# Mutating a nanobody against a peptidyl-prolyl cis-trans isomerase

The nanobody covers a surface made mostly of loops, where charged side chains lie beside a cluster of nonpolar ones. This surface belongs to the target, a eukaryotic peptidyl-prolyl cis-trans isomerase. All structures here are computed models, and all outcomes are predictions rather than measurements.

Target sequence: MSQVRASHLLIKHRGSRRPASRLSDNITRSKEEAIEILLGLRAKIVAGEARFEDLSVQYSDCSSGSRGGDLGPFGRGMMQKPFEDATYALQVGELSGVVDTDSGVHVILRTA

Starting nanobody: EVQLVESGGGLVQAGGSLRLSCVASGIISDIDDMAWYRQPPGNERDWVATIYKDEINYADSVKGRFTVSRDNAKNTLYLQMNSLEPEDTATYYCWDIDEFIWGQGTLVTVSS

Predicted starting complex, target first:
Amino acid sequence: MSQVRASHLLIKHRGSRRPASRLSDNITRSKEEAIEILLGLRAKIVAGEARFEDLSVQYSDCSSGSRGGDLGPFGRGMMQKPFEDATYALQVGELSGVVDTDSGVHVILRTA
Amino acid sequence: EVQLVESGGGLVQAGGSLRLSCVASGIISDIDDMAWYRQPPGNERDWVATIYKDEINYADSVKGRFTVSRDNAKNTLYLQMNSLEPEDTATYYCWDIDEFIWGQGTLVTVSS
Repeated sequence: MSQVRASHLLIKHRGSRRPASRLSDNITRSKEEAIEILLGLRAKIVAGEARFEDLSVQYSDCSSGSRGGDLGPFGRGMMQKPFEDATYALQVGELSGVVDTDSGVHVILRTA
Repeated sequence: EVQLVESGGGLVQAGGSLRLSCVASGIISDIDDMAWYRQPPGNERDWVATIYKDEINYADSVKGRFTVSRDNAKNTLYLQMNSLEPEDTATYYCWDIDEFIWGQGTLVTVSS
């Protein structure tokens, strides 16, 4: 009953738990640089200049990026706590601010 | 892409033991941010155990009976299940916390 559905766009940095992704074998950017990249992408989404899904394909350091960032449905206890809390605080259709986890920095779109 | 494949499930009598395996493939480093979940028939997925930064934690219902281990050379996470009870009947899944992916699951049936 209490499941949500969300997509996310992840930008990793050198402090990420695993600083590599489908886009790079060795991610060297700082956390601050990752946040700047993420905020730039978020601004394009908010302005309607780009679609979340397209930017996820191009830029997300998560394997879900190849699916437009879609994580499918999930409930509490499944995700890292900061990610879970941020997602459950969103209304359907709402885009989060910057969410910081051990994986990197995220923007989350709640889709259900 | 990262893929997870669970195996080792089957039918076992109460009091018996099984060892489940979760083999990770694709662009993955070490087996160090993963969890086991289970979905009993007709119910939501329940947390079983997590390995995170070498710390292993268990749900109260399985403590003392289940043991998590890993073999990084084989990219494999294990769940040793002893003293199985009928309420342990479920489809068991591994979850990669950093890559945000599930395996397809392996069915464990514990008969009385």

Numbering runs sequentially along each chain, without an antibody scheme. Each variant is made from and compared with the reference, the best design so far, which is initially the starting nanobody.

## Variant 1

What follows from D to A at position 33 and E to R at position 99?

The variant is far inferior by the score. In the reference, binder D33 forms a salt bridge with target R17, and binder E99 with target K12 and R18. No reliable pose emerges after mutation. Removing acids beside these basic residues probably hurts, though neither mutation is isolated.

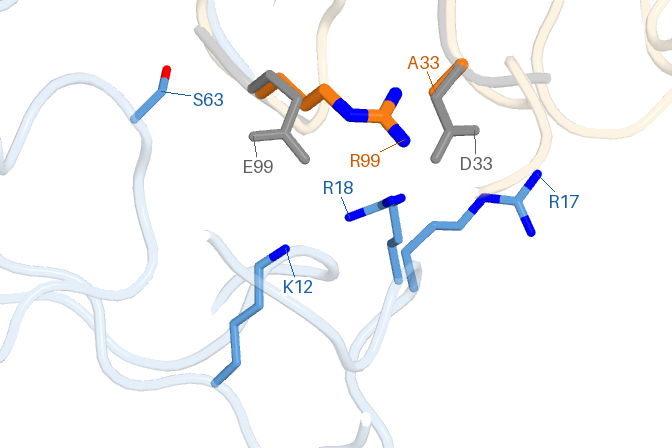
E to R at position 99 and D to A at position 33, overlaid on the reference pose, with old side chains gray, new ones orange and target K12, R17, R18 and S63 blue. Only one of the repeated predictions is pictured each time, with dashes for its possible hydrogen bonds; only those that persist from model to model count as bonds in the text.

## Variant 2

How do S to K at position 29 and K to L at position 53 fare?

The score is essentially unchanged. Binder position 29 loses a glancing contact with target R18. Position 53 trades its salt bridge to target D102 for packing against R17, so that bridge seems dispensable.

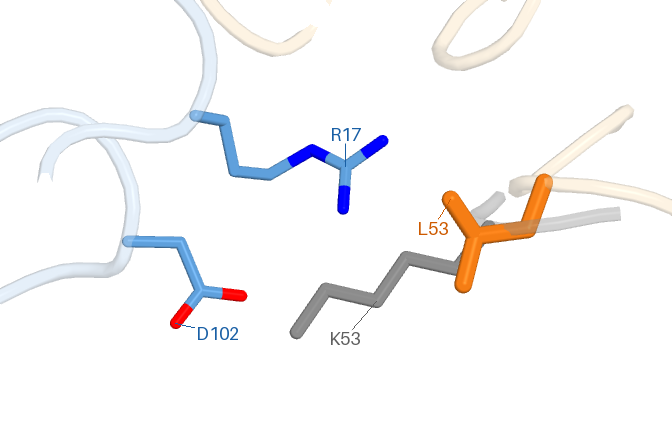
K to L at position 53, with target R17 and D102.

## Variant 3

What about Y to E at position 52 with F to W at position 100?

This variant roughly ties the reference. Binder W100 keeps the phenylalanine's contacts with target H8, C62, L71, M79, F83 and H106, and adds a hydrogen bond to S103. Binder positions 52 and 53 lose their links to target D102. The pocket appears to accept a larger ring, although gains and losses could cancel.

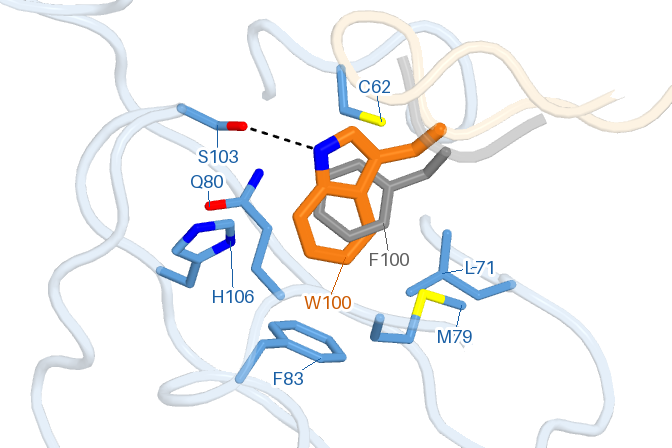
F to W at position 100, among target C62, L71, M79, F83, S103 and H106.

## Variant 4

What comes of S to V at position 29 and F to Y at position 100?

Neither design is clearly superior by the score. Binder V29 has no lasting contact, while Y100 stays in the pocket, losing target F83 and touching S103. Elsewhere, binder D30 gains salt bridges to target R17 and R18, and binder D98 loses its hydrogen bond to target S103.

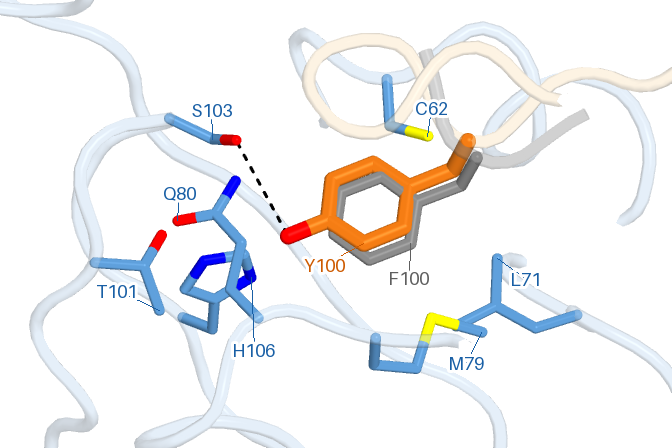
F to Y at position 100, among target C62, L71, M79, S103 and H106.

## Variant 5

What does F to G at position 100 do alone?

By the score, it is far inferior. Glycine removes the ring that fills the target pocket, and the binder's placement becomes uncertain. Since tryptophan and tyrosine are tolerated, burying a large side chain here appears important.

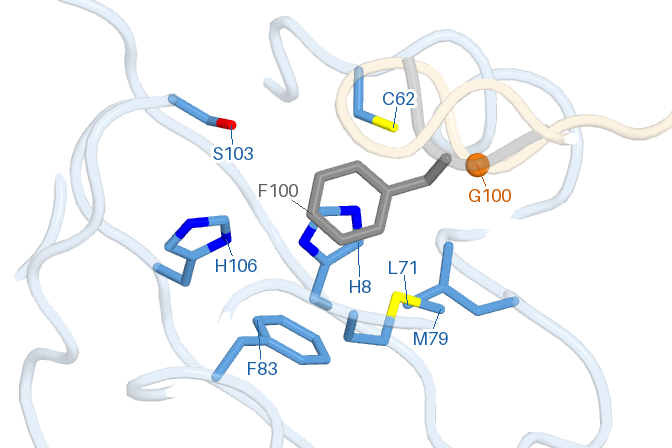
F to G at position 100, with target H8, C62, L71, M79, F83 and H106.

## Variant 6

How do D to E at position 33 and I to Y at position 101 compare with the reference?

The pair is far inferior by the score. Originally, binder D33 pairs with target R17 and binder I101 grazes target S63; the new contacts cannot be assigned reliably. Glutamate keeps the charge, but its extra length may fit poorly. The tyrosine could also contribute.

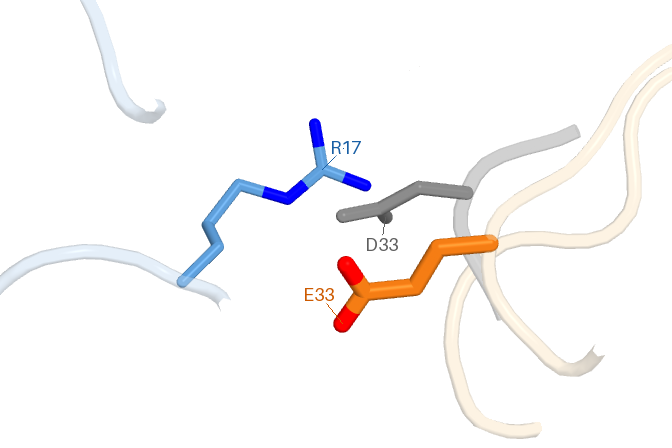
D to E at position 33, beside target R17.

## Variant 7

What if I to Y at position 101 comes with I to T at position 27?

The score stays about level. Binder Y101 rests against target S63, while position 27 loses a marginal contact with target R18. Tolerance of Y101 here points toward E33 as the problem in variant 6, without proving it.

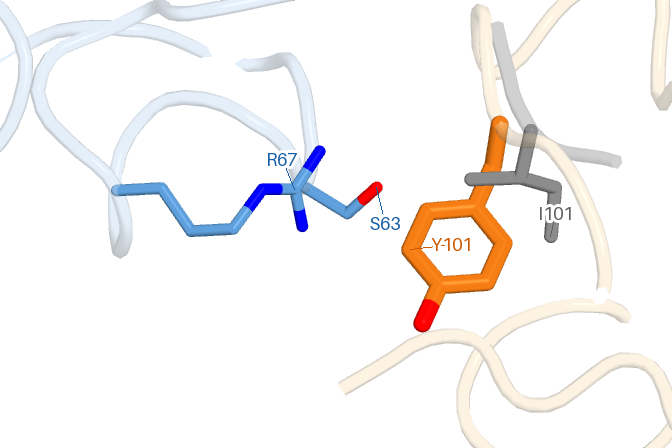
I to Y at position 101, near target S63 and R67.

## Variant 8

Where do D to F at position 98 and E to W at position 99 lead?

They give a design far inferior by the score. Binder D98 had contacted target R17 and S103, next to E99's salt bridges. With both acids replaced, no dependable complex is modeled. Lost charge or added bulk at either position could be responsible.

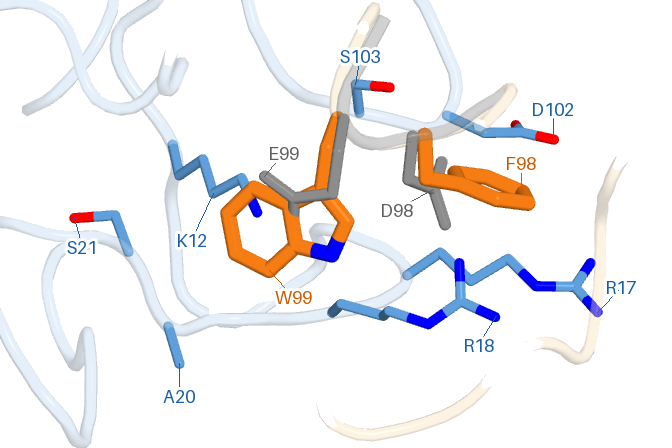
D to F at position 98 and E to W at position 99, near target K12, R17, R18 and S103.

## Variant 9

What results from combining D to E at position 33 with F to G at position 100?

The combination is far inferior by the score. Its pose is too uncertain to show contacts with target R17 or the pocket. G100 alone already causes a large drop, so this says little about E33.

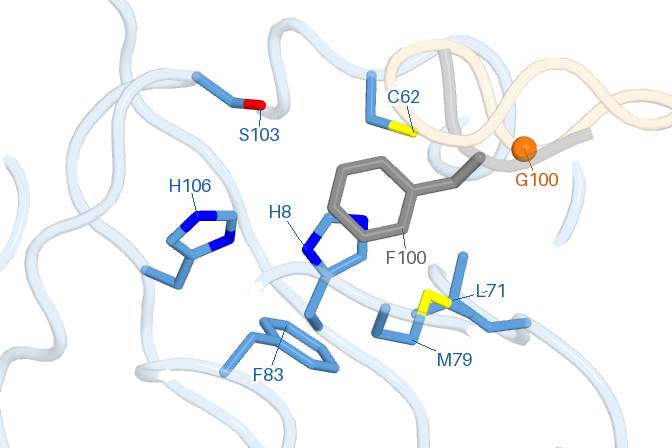
F to G at position 100, amid target H8, C62, L71, M79, F83 and H106.

## Variant 10

How do I to Q at position 28 and I to H at position 101 perform?

The variant is inferior by the score. These binder isoleucines only brush target R18 and S63, respectively, yet their more polar replacements leave the pose unresolved. Such slight contacts do not explain the decline.

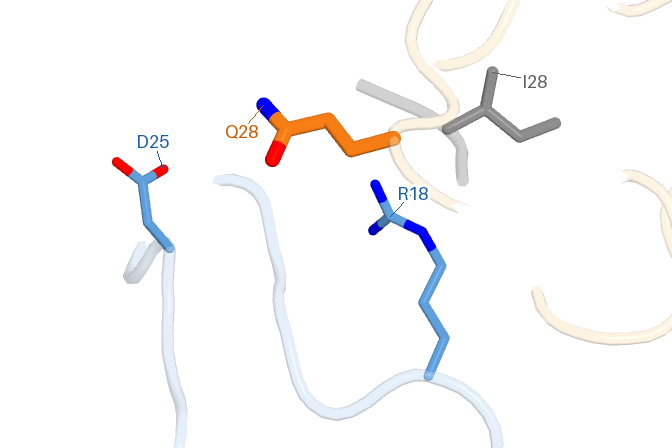
I to Q at position 28, overlaid on the reference pose, with target R18 and D25.

## Variant 11

What is the effect of E to P at position 99?

Proline is far inferior by the score. It cannot form salt bridges with target K12 and R18, and no trustworthy pose results. Its ring may also distort the backbone of the binder's CDR3 loop.

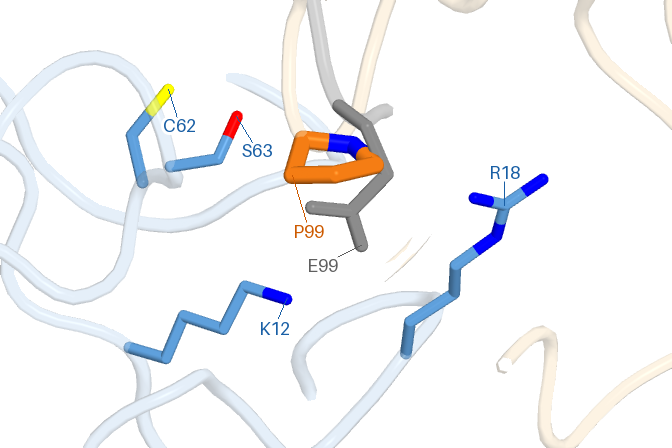
E to P at position 99, with target K12, R18, C62 and S63.

## Variant 12

And E to Q at position 99?

This mutation is inferior by the score. Glutamine has nearly glutamate's shape but no charge, and the binder's position becomes uncertain. That suggests the negative charge itself matters beside target K12 and R18.

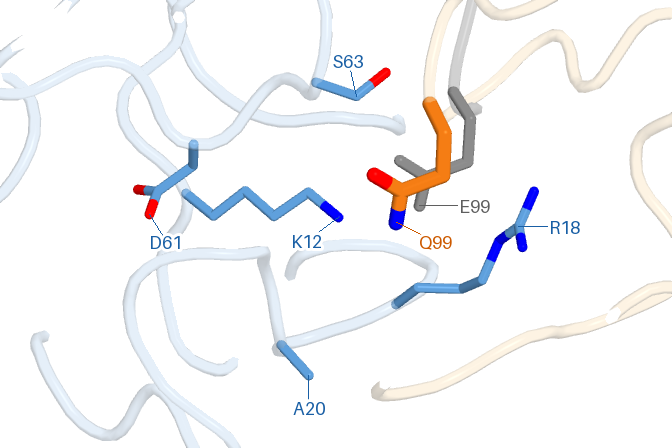
E to Q at position 99, near target K12, R18, D61 and S63.

## Variant 13

What happens with I to Y at position 28 and S to G at position 29?

The result is about even with the reference. Binder Y28 lies against target S21 and R22, while G29 makes no stable contact. The pose shifts: binder D32 and D98 gain salt bridges, but Y37 and K53 lose contacts, perhaps offsetting them.

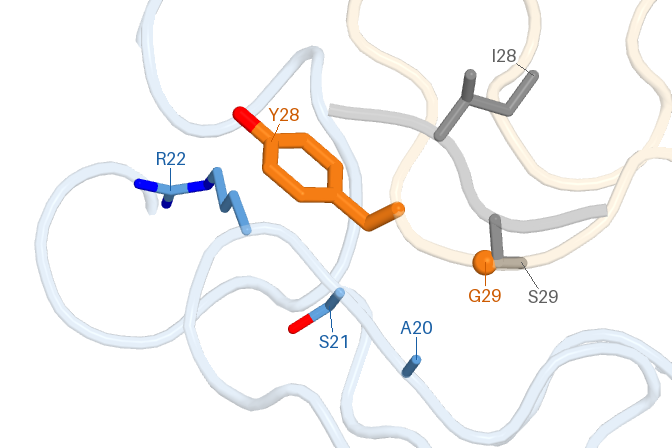
I to Y at position 28 and S to G at position 29, with the old binder overlaid on the new pose near target A20, S21 and R22.

## Variant 14

How does E to G at position 99 fare?

By the score, glycine is inferior. No side chain remains to reach target K12 and R18, and the modeled placement is unreliable. Every replacement tried here removes the acid and accompanies a decline, supporting a need for negative charge.

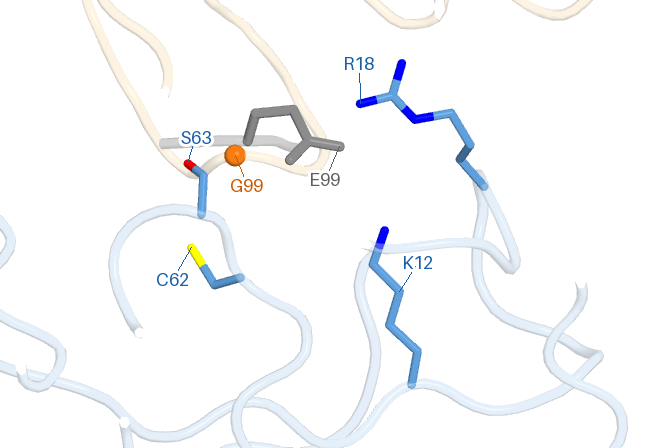
E to G at position 99, with target K12, R18, C62 and S63.

## Variant 15

What does I to V at position 31 do?

The variant is far superior by the score and becomes the reference, carrying V31 forward. Neither side chain touches the target consistently. Neighboring binder D30 gains salt bridges to target R17 and R18 and a backbone hydrogen bond to R18, while binder D33, I97 and D98 lose some contact.

The smaller valine may let the CDR1 loop settle differently. However, variant 4 gains the same D30 contacts without improving, so they do not fully explain the result.

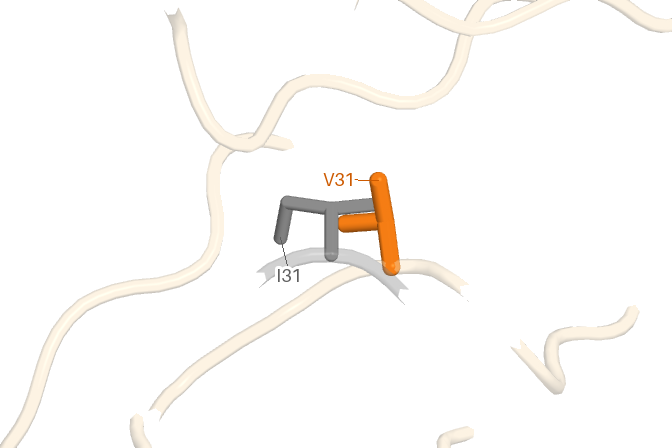
I to V at position 31, with no target residue close enough to draw.

## Variant 16

With V31 in place, what follows from D to Y at position 96?

Tyrosine is far inferior by the score. In the reference, binder D96 forms a salt bridge with target R18; the variant has no convincing pose. A bulky neutral ring cannot supply that charge pairing and may crowd the loop.

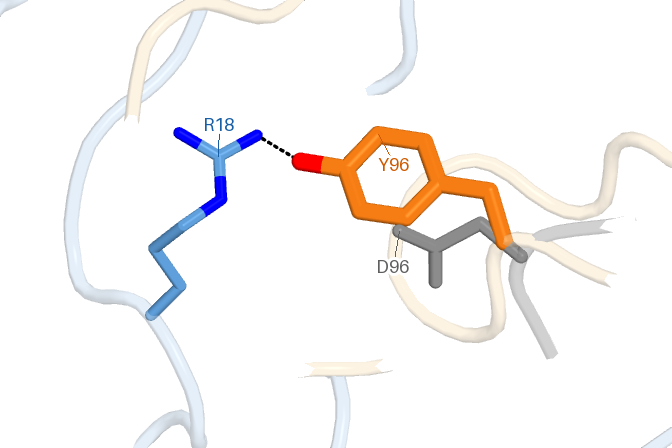
D to Y at position 96, beside target R18.

## Variant 17

What about I to F at position 28 with D to L at position 98?

This pair is superior by the score, and both mutations are kept. Binder F28 lies against target R18, P19 and A20, as isoleucine did. Binder L98 gives up aspartate's salt bridge to target R17 and hydrogen bond to Q80, but retains packing against R17 and a backbone hydrogen bond to S103. Better nonpolar fit, including against the arginines' carbon chains, is plausible, though neither mutation can take individual credit.

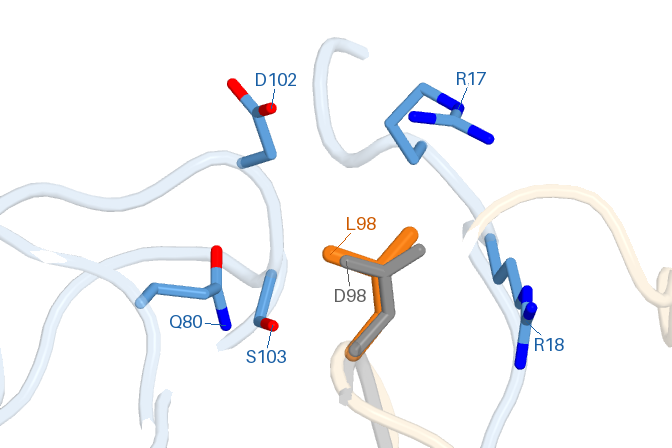
D to L at position 98, with target R17, R18, Q80, D102 and S103.

## What the predictions favor

The best design is variant 17, which carries F28, V31 and L98 and is far superior to the start by the score.

Final nanobody: EVQLVESGGGLVQAGGSLRLSCVASGIFSDVDDMAWYRQPPGNERDWVATIYKDEINYADSVKGRFTVSRDNAKNTLYLQMNSLEPEDTATYYCWDILEFIWGQGTLVTVSS

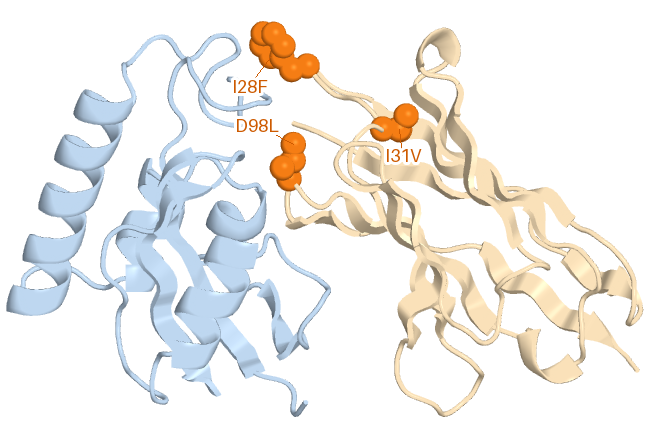
The final complex, with the target pale blue, the binder pale orange and side chains that differ from the start as orange spheres.

The predictions favor an aromatic ring at binder position 100, filling the pocket of target H8, C62, L71, M79, F83 and H106. Binder Y37, W95 and W102 cover target M78, though no variant tests them.

They also favor acids facing target K12, R17 and R18. Single mutations support binder E99 and D96 most directly; support for D33 comes from paired mutations, and for D30 and D32 from contacts alone. Valine is favored at position 31, as is the nonpolar pair F28 and L98, so not every salt bridge needs preserving.

For predicted binding, avoid emptying the pocket at position 100 or removing the acids at 96 and 99, and be cautious about altering D33, even to glutamate.